Researcher: What surface does this nanobody cover on its target, aminodeoxychorismate/anthranilate synthase component II from a Saprospiraceae bacterium?

Target: MHSGVQKVLLVDNEDSFTYNLVQLLEELGTEVFLVPGRWEHMEDQFIATGIVFSPGPGIPSDFPMMKHLLQTATEVPILGICLGMQAIAEYCGAQLFKQQHVQHGQLKKVHKLATATRLLSSLPDEFEVGLYHSWAVFPELPTAVLEPTCWSEDGVLMGIRMNDRPVEGLQFHPESFLTKVGSQIMSNWLASLQHSSK

Starting nanobody: QVQLQESGGGLVQAGGSLRLSCAASGTISRINVRGWYRQAPGKERELVAGINSGGGTLYADSVKGRFTISRDNAKNTVYLQMNSLKPEDTAVYYCAVYAISLGRRPELVPYWGQGTQVTVSS

Folding the sequences together gives this model.
């Protein structure tokens, strides 16, 4: 029996690189359990200590499992990546832009904001990330519910957190080889699960 | 600190057009995302259109197909072309800019213009 092993539920939104994210989490010592993003419902599971929403094509409504878990897993930490961040933002009432020029495989500089959480705490104030998205979150956030955590030099909101739940999102890909700080970010998130469990 | 100046408002007959401009000035922050808002008497301020640095646009349903937001980065100015105007479009129009504040603790801060009146007569 592996006491202390963290169990992560990964919502698989049919991303080409989902296995990179699984591999990253497993290298950091977690057990990863997949659920399809296209499922509309699942019964409560008490074996997971955290939930990750994967990147994916399309829009959040194509993958209803994310909304289901946002509605039902109110005490469980959630990290949304790319499409997953967009799902969190939309759930909270923020709006999305469709980009005229798709952002694929590019390096961008990201700056931490004063509201940055422990997810980014050990990173420099400025760091490079790999991007792969065609949608972006409009920065007028429902301030009672969401705060921005980081921002790119070209004006894209790169991170959010919910004010009253352990739910955060990142627009960039920590599992990408282009995001050299990615392992540190995921390690920070996993560490936060232990502190949240008390 | 960012300063915003709207212009181009006025009185126009229904079916007419106006072009609003919002020039941004200030010494410091990168101005990355721009929006136009409006507030009719007795109503809450609402987003009309937004544009980001990647060229992505957002429009309220009530103005889609009639209004176009654009930007001129060289002039640090954003525009709202308003066509096929209706009496329901009568409001004070405000531009907004989201920029990173200066200091050791950068924050994403909205800046607002003073507003320009648009009145559409029947």
């Amino acid at each position: 029996m592996h006491s202390g092993v963290q169990k992560v539920l990964l919502v698989d939104n049919e991303d080409s690189f989902t296995y990179n994210l699984v591999q990253l989490l497993e290298e950091l010592g977690t057990e990863v359990f997949l659920v399809p993003g296209r499922w509309e419902h699942m019964e409560d599971q008490f074996i997971a200590t955290g939930i990750v929403f994967s990147p994916g094509p399309g829009i959040p409504s194509d993958f209803p499992m994310m909304k289901h878990l946002l509605q039902t897993a109110t005490e469980v930490p959630i990290l949304g990546i790319c499409l997953g961040m967009q799902a969190i933002a939309e759930y909270c009432g923020a709006q999305l832009f469709k980009q005229q020029h798709v952002q694929h495989g590019q390096l961008k500089k990201v700056h931490k904001l004063a509201t940055a959480t422990r997810l980014l705490s050990s990173l420099p104030d400025e760091f490079e990330v790999g991007l792969y998205h065609s949608w972006a979150v409009f920065p007028e956030l429902p301030t009672a519910v969401l705060e921005p955590t980081c921002w790119s030099e070209d004006g894209v909101l790169m991170g959010i957190r919910m004010n009253d739940r352990p739910v955060e999102g990142l627009q960039f890909h920590p599992e990408s080889f282009l995001t050299k700080v990615g392992s540190q970010i995921m390690s920070n998130w996993l560490a936060s699960l232990q502190h949240s469990s008390k | 600190q960012v300063q915003l100046q709207e212009s181009g408002g006025g009185l126009v007959q229904a079916g007419g057009s106006l072009r609003l401009s919002c020039a941004a000035s200030g010494t410091i922050s990168r101005i990355n995302v721009r929006g136009w808002y409006r507030q009719a008497p007795g109503k809450e301020r609402e987003l009309v259109a937004g544009i980001n640095s990647g060229g992505g646009t957002l429009y309220a349903d009530s103005v889609k197909g009639r209004f176009t937001i654009s930007r001129d980065n060289a002039k640090n100015t954003v525009y709202l072309q308003m066509n096929s105007l209706k009496p329901e479009d009568t409001a004070v129009y405000y531009c907004a800019v989201y920029a990173i504040s200066l200091g050791r603790r950068p924050e994403l801060v909205p800046y607002w213009g003073q507003g320009t009146q648009v009145t559409v007569s029947s």

Modeller: It covers strands and loops where the target's Phe138, Pro139 and Trp151 offer nonpolar surface, with Glu140, Asp154 and Ala114 nearby. All structures and binding effects here are computed, not measured. Numbering is sequential along each chain, without an antibody scheme.

Researcher: The first variant changes the binder's Ile31 to Gly and Val33 to Thr in CDR1, and Pro106 to Arg in CDR3. Ile31 has no steady contact, Val33 rests on the target's Phe138, Pro139 and Trp151, and Pro106 pairs backbones with Ala114. What happens?

Modeller: Predicted affinity rises, and this becomes the parent. Gly31's backbone hydrogen-bonds to the target's Trp151, and Thr33 to the Gly155 backbone. Arg106 keeps the Ala114 bond, adding hydrogen bonds to His111 and Asp125 and a salt bridge with Glu126. The extra polar pairing may help, but no single substitution can take the credit.

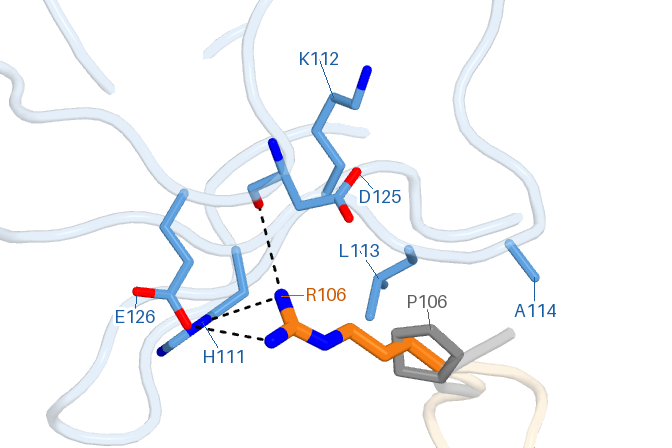
Pro106 to Arg near the target's His111, Ala114 and Glu126, with the old side chain gray, the new orange and target residues blue. Throughout, dashed lines are the polar contacts of just the one model drawn; the text follows the consensus of the predictions, so the two can differ.

Researcher: What about Arg104 to Pro, at a CDR3 position with no steady target contact?

Modeller: Predicted binding is essentially unchanged, so the parent stays. Proline makes no lasting contact either, so there is probably little to lose.

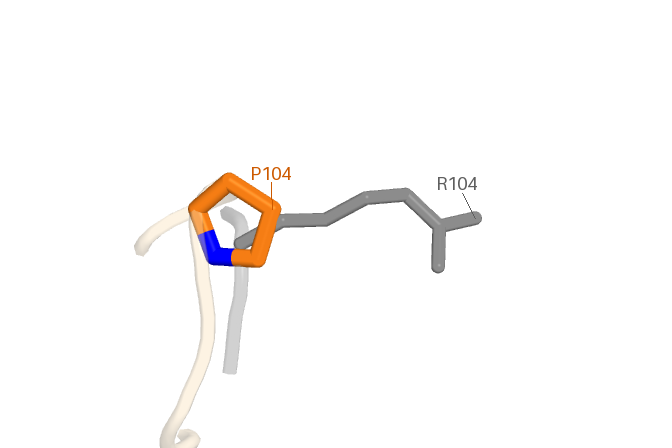
Arg104 to Pro, with no target residue close enough to draw.

Researcher: Take Ile100 to Leu, Arg106 to Asn and Leu108 to Tyr, all in CDR3. Ile100 lies against the target's His111, Leu113 and Trp151, Arg106 bonds to Ala114 and Glu126, and Leu108 touches Pro148 and Trp151.

Modeller: Together they are expected to hurt. Tyr108 hydrogen-bonds to the target's Gly155, but Leu100 loses steady contact and Asn106 lacks the Ala114 bond. Gly31 and Thr33 lose their hydrogen bonds too, suggesting a shift across both loops.

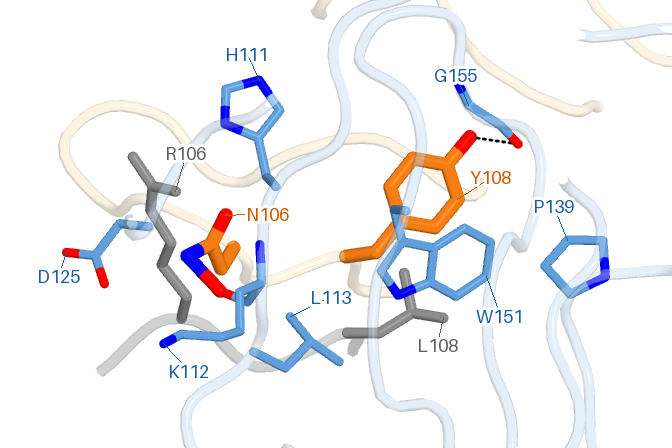
Arg106 to Asn and Leu108 to Tyr near the target's His111, Trp151 and Gly155.

Researcher: And Ile100 to Phe, Arg105 to Trp and Arg106 to Lys? In the parent, Arg105 leans on the target's Ala114, alongside those Ile100 and Arg106 contacts.

Modeller: This is predicted to impair binding. Phe100 reaches the target's Trp151 and Gly155, but Trp105 finds no steady partner, Lys106 only grazes the surface, and both CDR1 hydrogen bonds disappear. The larger rings may unseat the loop.

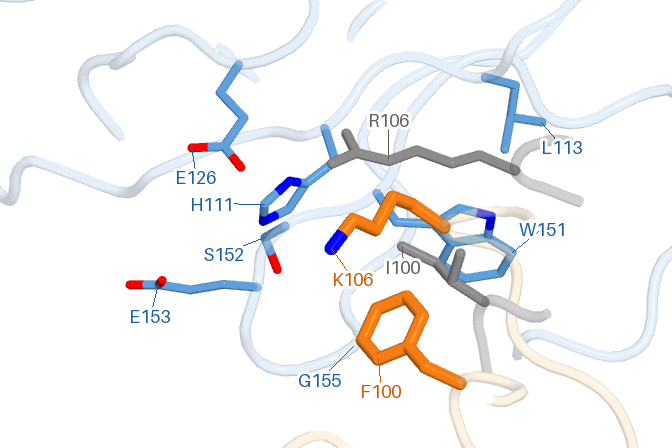
Arg106 to Lys and Ile100 to Phe near the target's His111, Glu126 and Trp151.

Researcher: How does Arg106 to Trp fare alone, given the arginine's bonds to the target's His111, Ala114, Asp125 and Glu126?

Modeller: Predicted affinity falls. Trp106 holds the target's His111 and meets Glu153, but the other bonds go, as do those from Gly31 and Thr33. The bulky ring probably displaces the backbone.

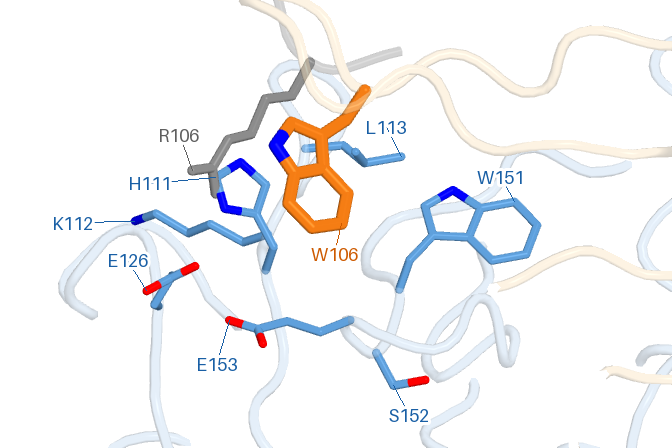
Arg106 to Trp near the target's His111, Glu126 and Glu153.

Researcher: The binder's Tyr98, in CDR3, sits against the target's Phe138, Pro139 and Glu140. What does Tyr98 to Gly do?

Modeller: It is predicted to diminish binding sharply. No reliable pose emerges, but removing the ring presumably leaves that patch uncovered.

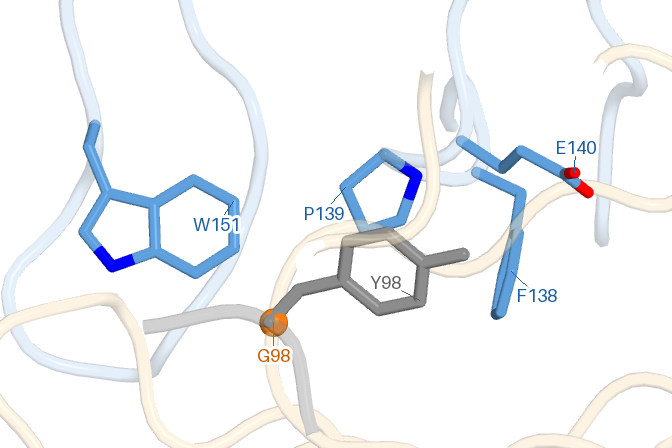
Tyr98 to Gly, overlaid on the parent's pose, near the target's Phe138, Pro139 and Glu140.

Researcher: Consider Asn32 to Trp, Tyr98 to Arg and Leu108 to Lys. Asn32, in CDR1, brushes the target's Trp151, Asp154 and Gly155, while the other two cover Phe138, Pro139, Pro148 and Trp151.

Modeller: That is expected to hurt badly, and the binder's placement is uncertain. Putting charges against largely nonpolar surface is a plausible cause, though the tryptophan could contribute.

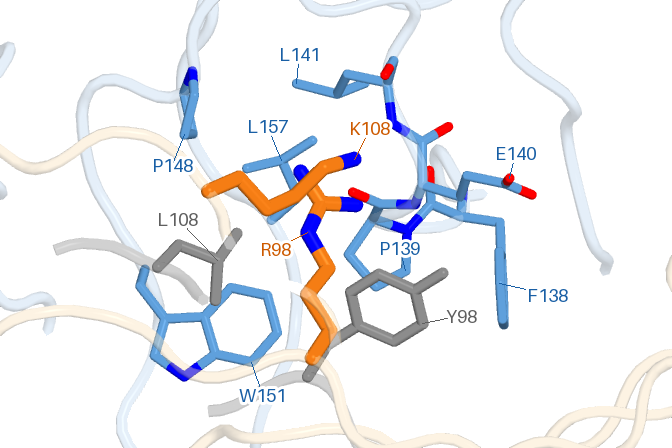
Tyr98 to Arg and Leu108 to Lys, overlaid on the parent's pose, near the target's Phe138, Pro148 and Trp151.

Researcher: What about Gly31 to Asp, with Gly56 to Asp and Leu58 to Asp in CDR2? Gly31 bonds to the target's Trp151, Gly56 skims Phe97, Gln99 and Gln100, and Leu58 rests on Phe97 and Phe138.

Modeller: Predicted affinity falls steeply, with no trustworthy pose. Asp31 might be repelled by the target's Glu153 and Asp154, and Asp58 would replace nonpolar packing with a charge, but these effects cannot be separated.

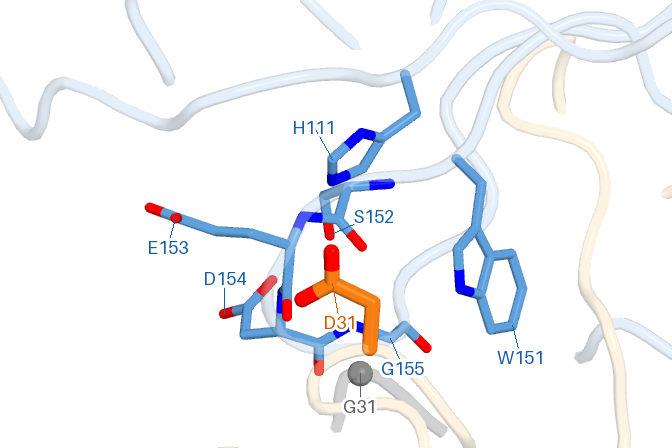
Gly31 to Asp, overlaid on the parent's pose, near the target's Trp151, Glu153 and Asp154.

Researcher: Suppose Tyr98 to Arg comes alone, replacing the ring on the target's Phe138, Pro139 and Glu140.

Modeller: It is predicted to impair binding severely. Arg98 forms a salt bridge with the target's Glu140 and still touches Pro139, but loses Phe138. Charge pairing apparently cannot replace the ring's fit.

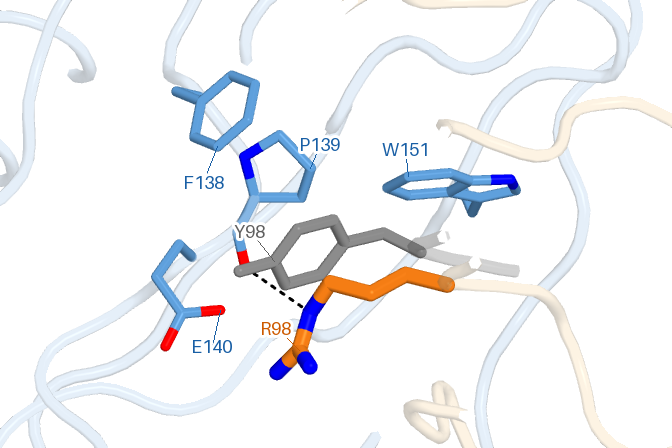
Tyr98 to Arg near the target's Phe138, Pro139 and Glu140.

Researcher: In CDR2, Ser53 nestles against the target's Asp154, and their backbones hydrogen-bond. What of Ser53 to Tyr?

Modeller: That is expected to hurt. Tyr53 makes only glancing contact with the target's Gln103 and Asp154, and Gly31 loses its Trp151 bond. A small side chain likely allows a closer approach.

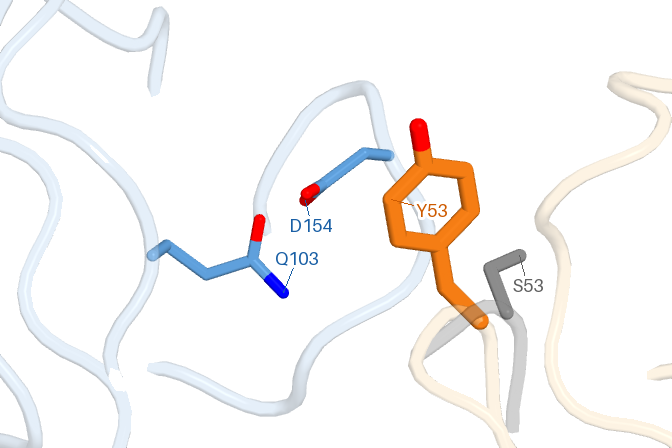
Ser53 to Tyr, with the parent overlaid on the new pose, near the target's Gln103 and Asp154.

Researcher: And Tyr98 to Glu, at that contact with the target's Phe138, Pro139 and Glu140?

Modeller: A large fall in affinity is predicted, and no dependable pose results. Glutamate gives up the ring and may also repel the target's Glu140.

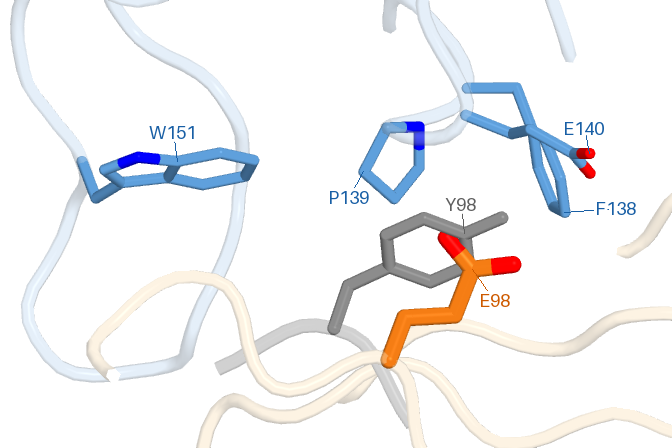
Tyr98 to Glu near the target's Phe138, Pro139 and Glu140.

Researcher: Now Thr33 to Lys, Tyr98 to Phe and Leu108 to Gly. Thr33 and Tyr98 share the target's Phe138 and Pro139, Thr33 bonds to Gly155, and Leu108 covers Pro148 and Trp151.

Modeller: The combination is predicted to diminish binding greatly, leaving the pose unresolved. Lysine may crowd the patch while glycine removes packing, so this says little about phenylalanine alone.

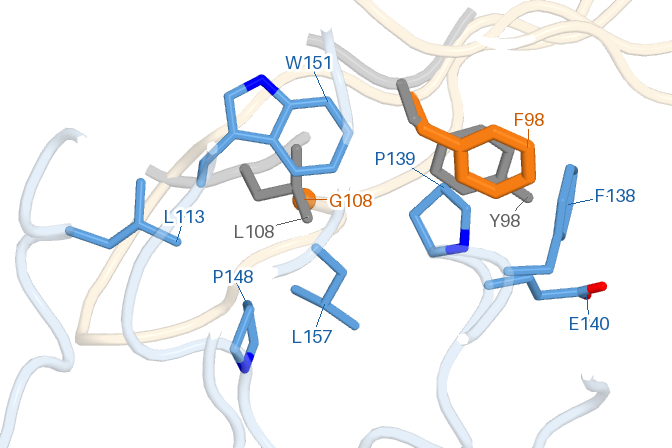
Leu108 to Gly and Tyr98 to Phe, overlaid on the parent's pose, near the target's Phe138, Pro148 and Trp151.

Researcher: Arg106 to Gly removes a side chain that reaches the target's His111, Leu113, Asp125 and Glu126. What follows?

Modeller: Predicted affinity holds about level, and the parent stays. Gly106 keeps only the backbone bond to the target's Ala114. The asparagine, lysine and tryptophan variants all lack that bond, which suggests it matters more than the salt bridge.

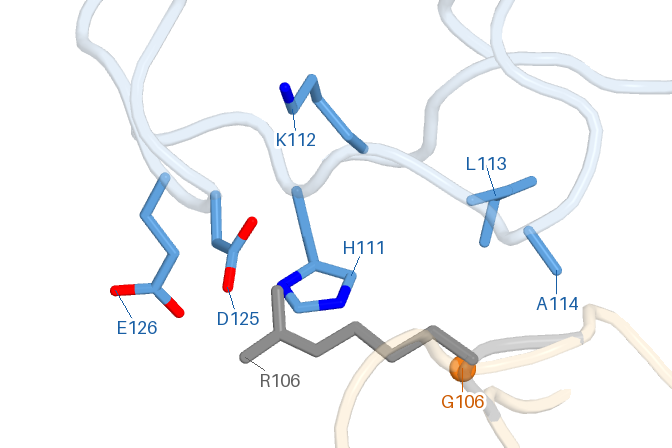
Arg106 to Gly near the target's His111, Ala114 and Glu126.

Researcher: What about Gly56 to Arg, where the binder lightly touches the target's Phe97, Gln99 and Gln100?

Modeller: It is expected to hurt considerably. Without a credible pose the reason is uncertain, but CDR2 may need glycine's small size or backbone flexibility.

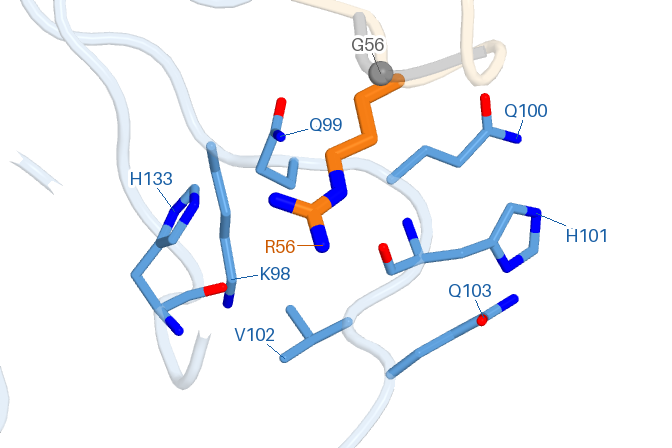
Gly56 to Arg, overlaid on the parent's pose, near the target's Lys98, Gln99 and Gln100.

Researcher: And Arg105 to Pro, where CDR3 leans on the target's Ala114?

Modeller: This is predicted to boost binding, and it becomes the parent. Pro105 keeps that contact, and Arg104 gains a salt bridge with the target's Asp125, though Arg106 loses its hydrogen bonds to His111 and Asp125. Proline may hold the loop in a favorable shape.

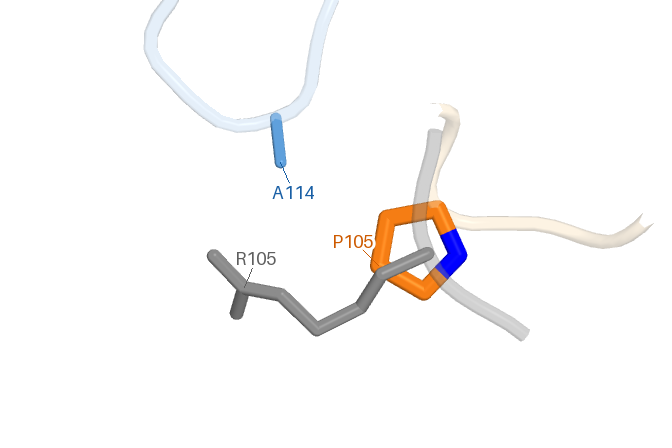
Arg105 to Pro beside the target's Ala114.

Researcher: Take Asn32 to Asp, Tyr98 to Leu and Arg104 to Tyr. Asn32 brushes the target's Trp151, Asp154 and Gly155, Tyr98 covers Phe138, Pro139 and Glu140, and Arg104 pairs with Asp125.

Modeller: Predicted affinity falls a long way. Asp32 and Leu98 keep the same neighbors, while Tyr104 trades the salt bridge for a hydrogen bond. The binder's Ser53 stops packing on Asp154, and its Thr57 loses a backbone bond to Lys98. These changes do not clearly explain so large a drop.

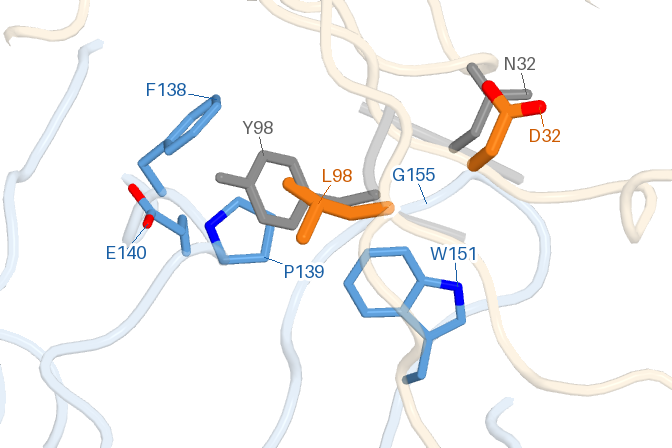
Tyr98 to Leu and Asn32 to Asp near the target's Phe138, Trp151 and Gly155.

Researcher: Which design comes out best overall?

Modeller: The one carrying Ile31 to Gly, Val33 to Thr, Arg105 to Pro and Pro106 to Arg. It is predicted to bind far better than the start, with moderate confidence in the interface.

Final nanobody: QVQLQESGGGLVQAGGSLRLSCAASGTISRGNTRGWYRQAPGKERELVAGINSGGGTLYADSVKGRFTISRDNAKNTVYLQMNSLKPEDTAVYYCAVYAISLGRPRELVPYWGQGTQVTVSS

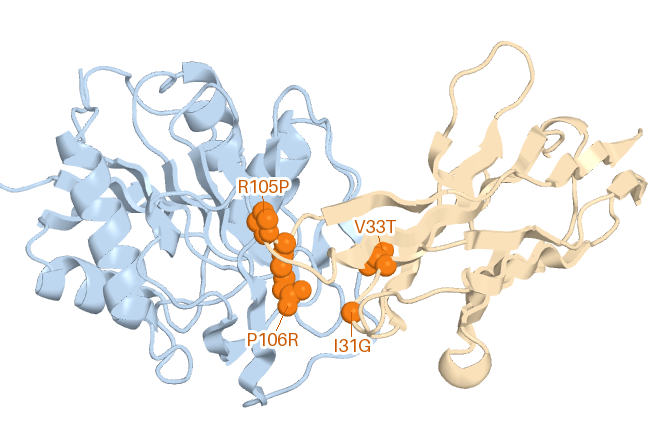
The final complex, with the target pale blue, the binder pale orange and side chains that differ from the start as orange spheres.

Researcher: What does this target want from a binder?

Modeller: The predictions favor Tyr98 over the target's Phe138, Pro139 and Glu140, with nonpolar Ile100 and Leu108 on Trp151. They favor small residues at binder positions 31, 53 and 56, and Thr33 bonding to the target's Gly155, although positions 31, 33, 100 and 108 change only in combinations. In CDR3 they favor Pro105, with Arg104 pairing with the target's Asp125, and a residue at 106 that preserves the backbone bond to Ala114. They disfavor glycine or a charge at 98, and bulky replacements at 53, 56 or 106.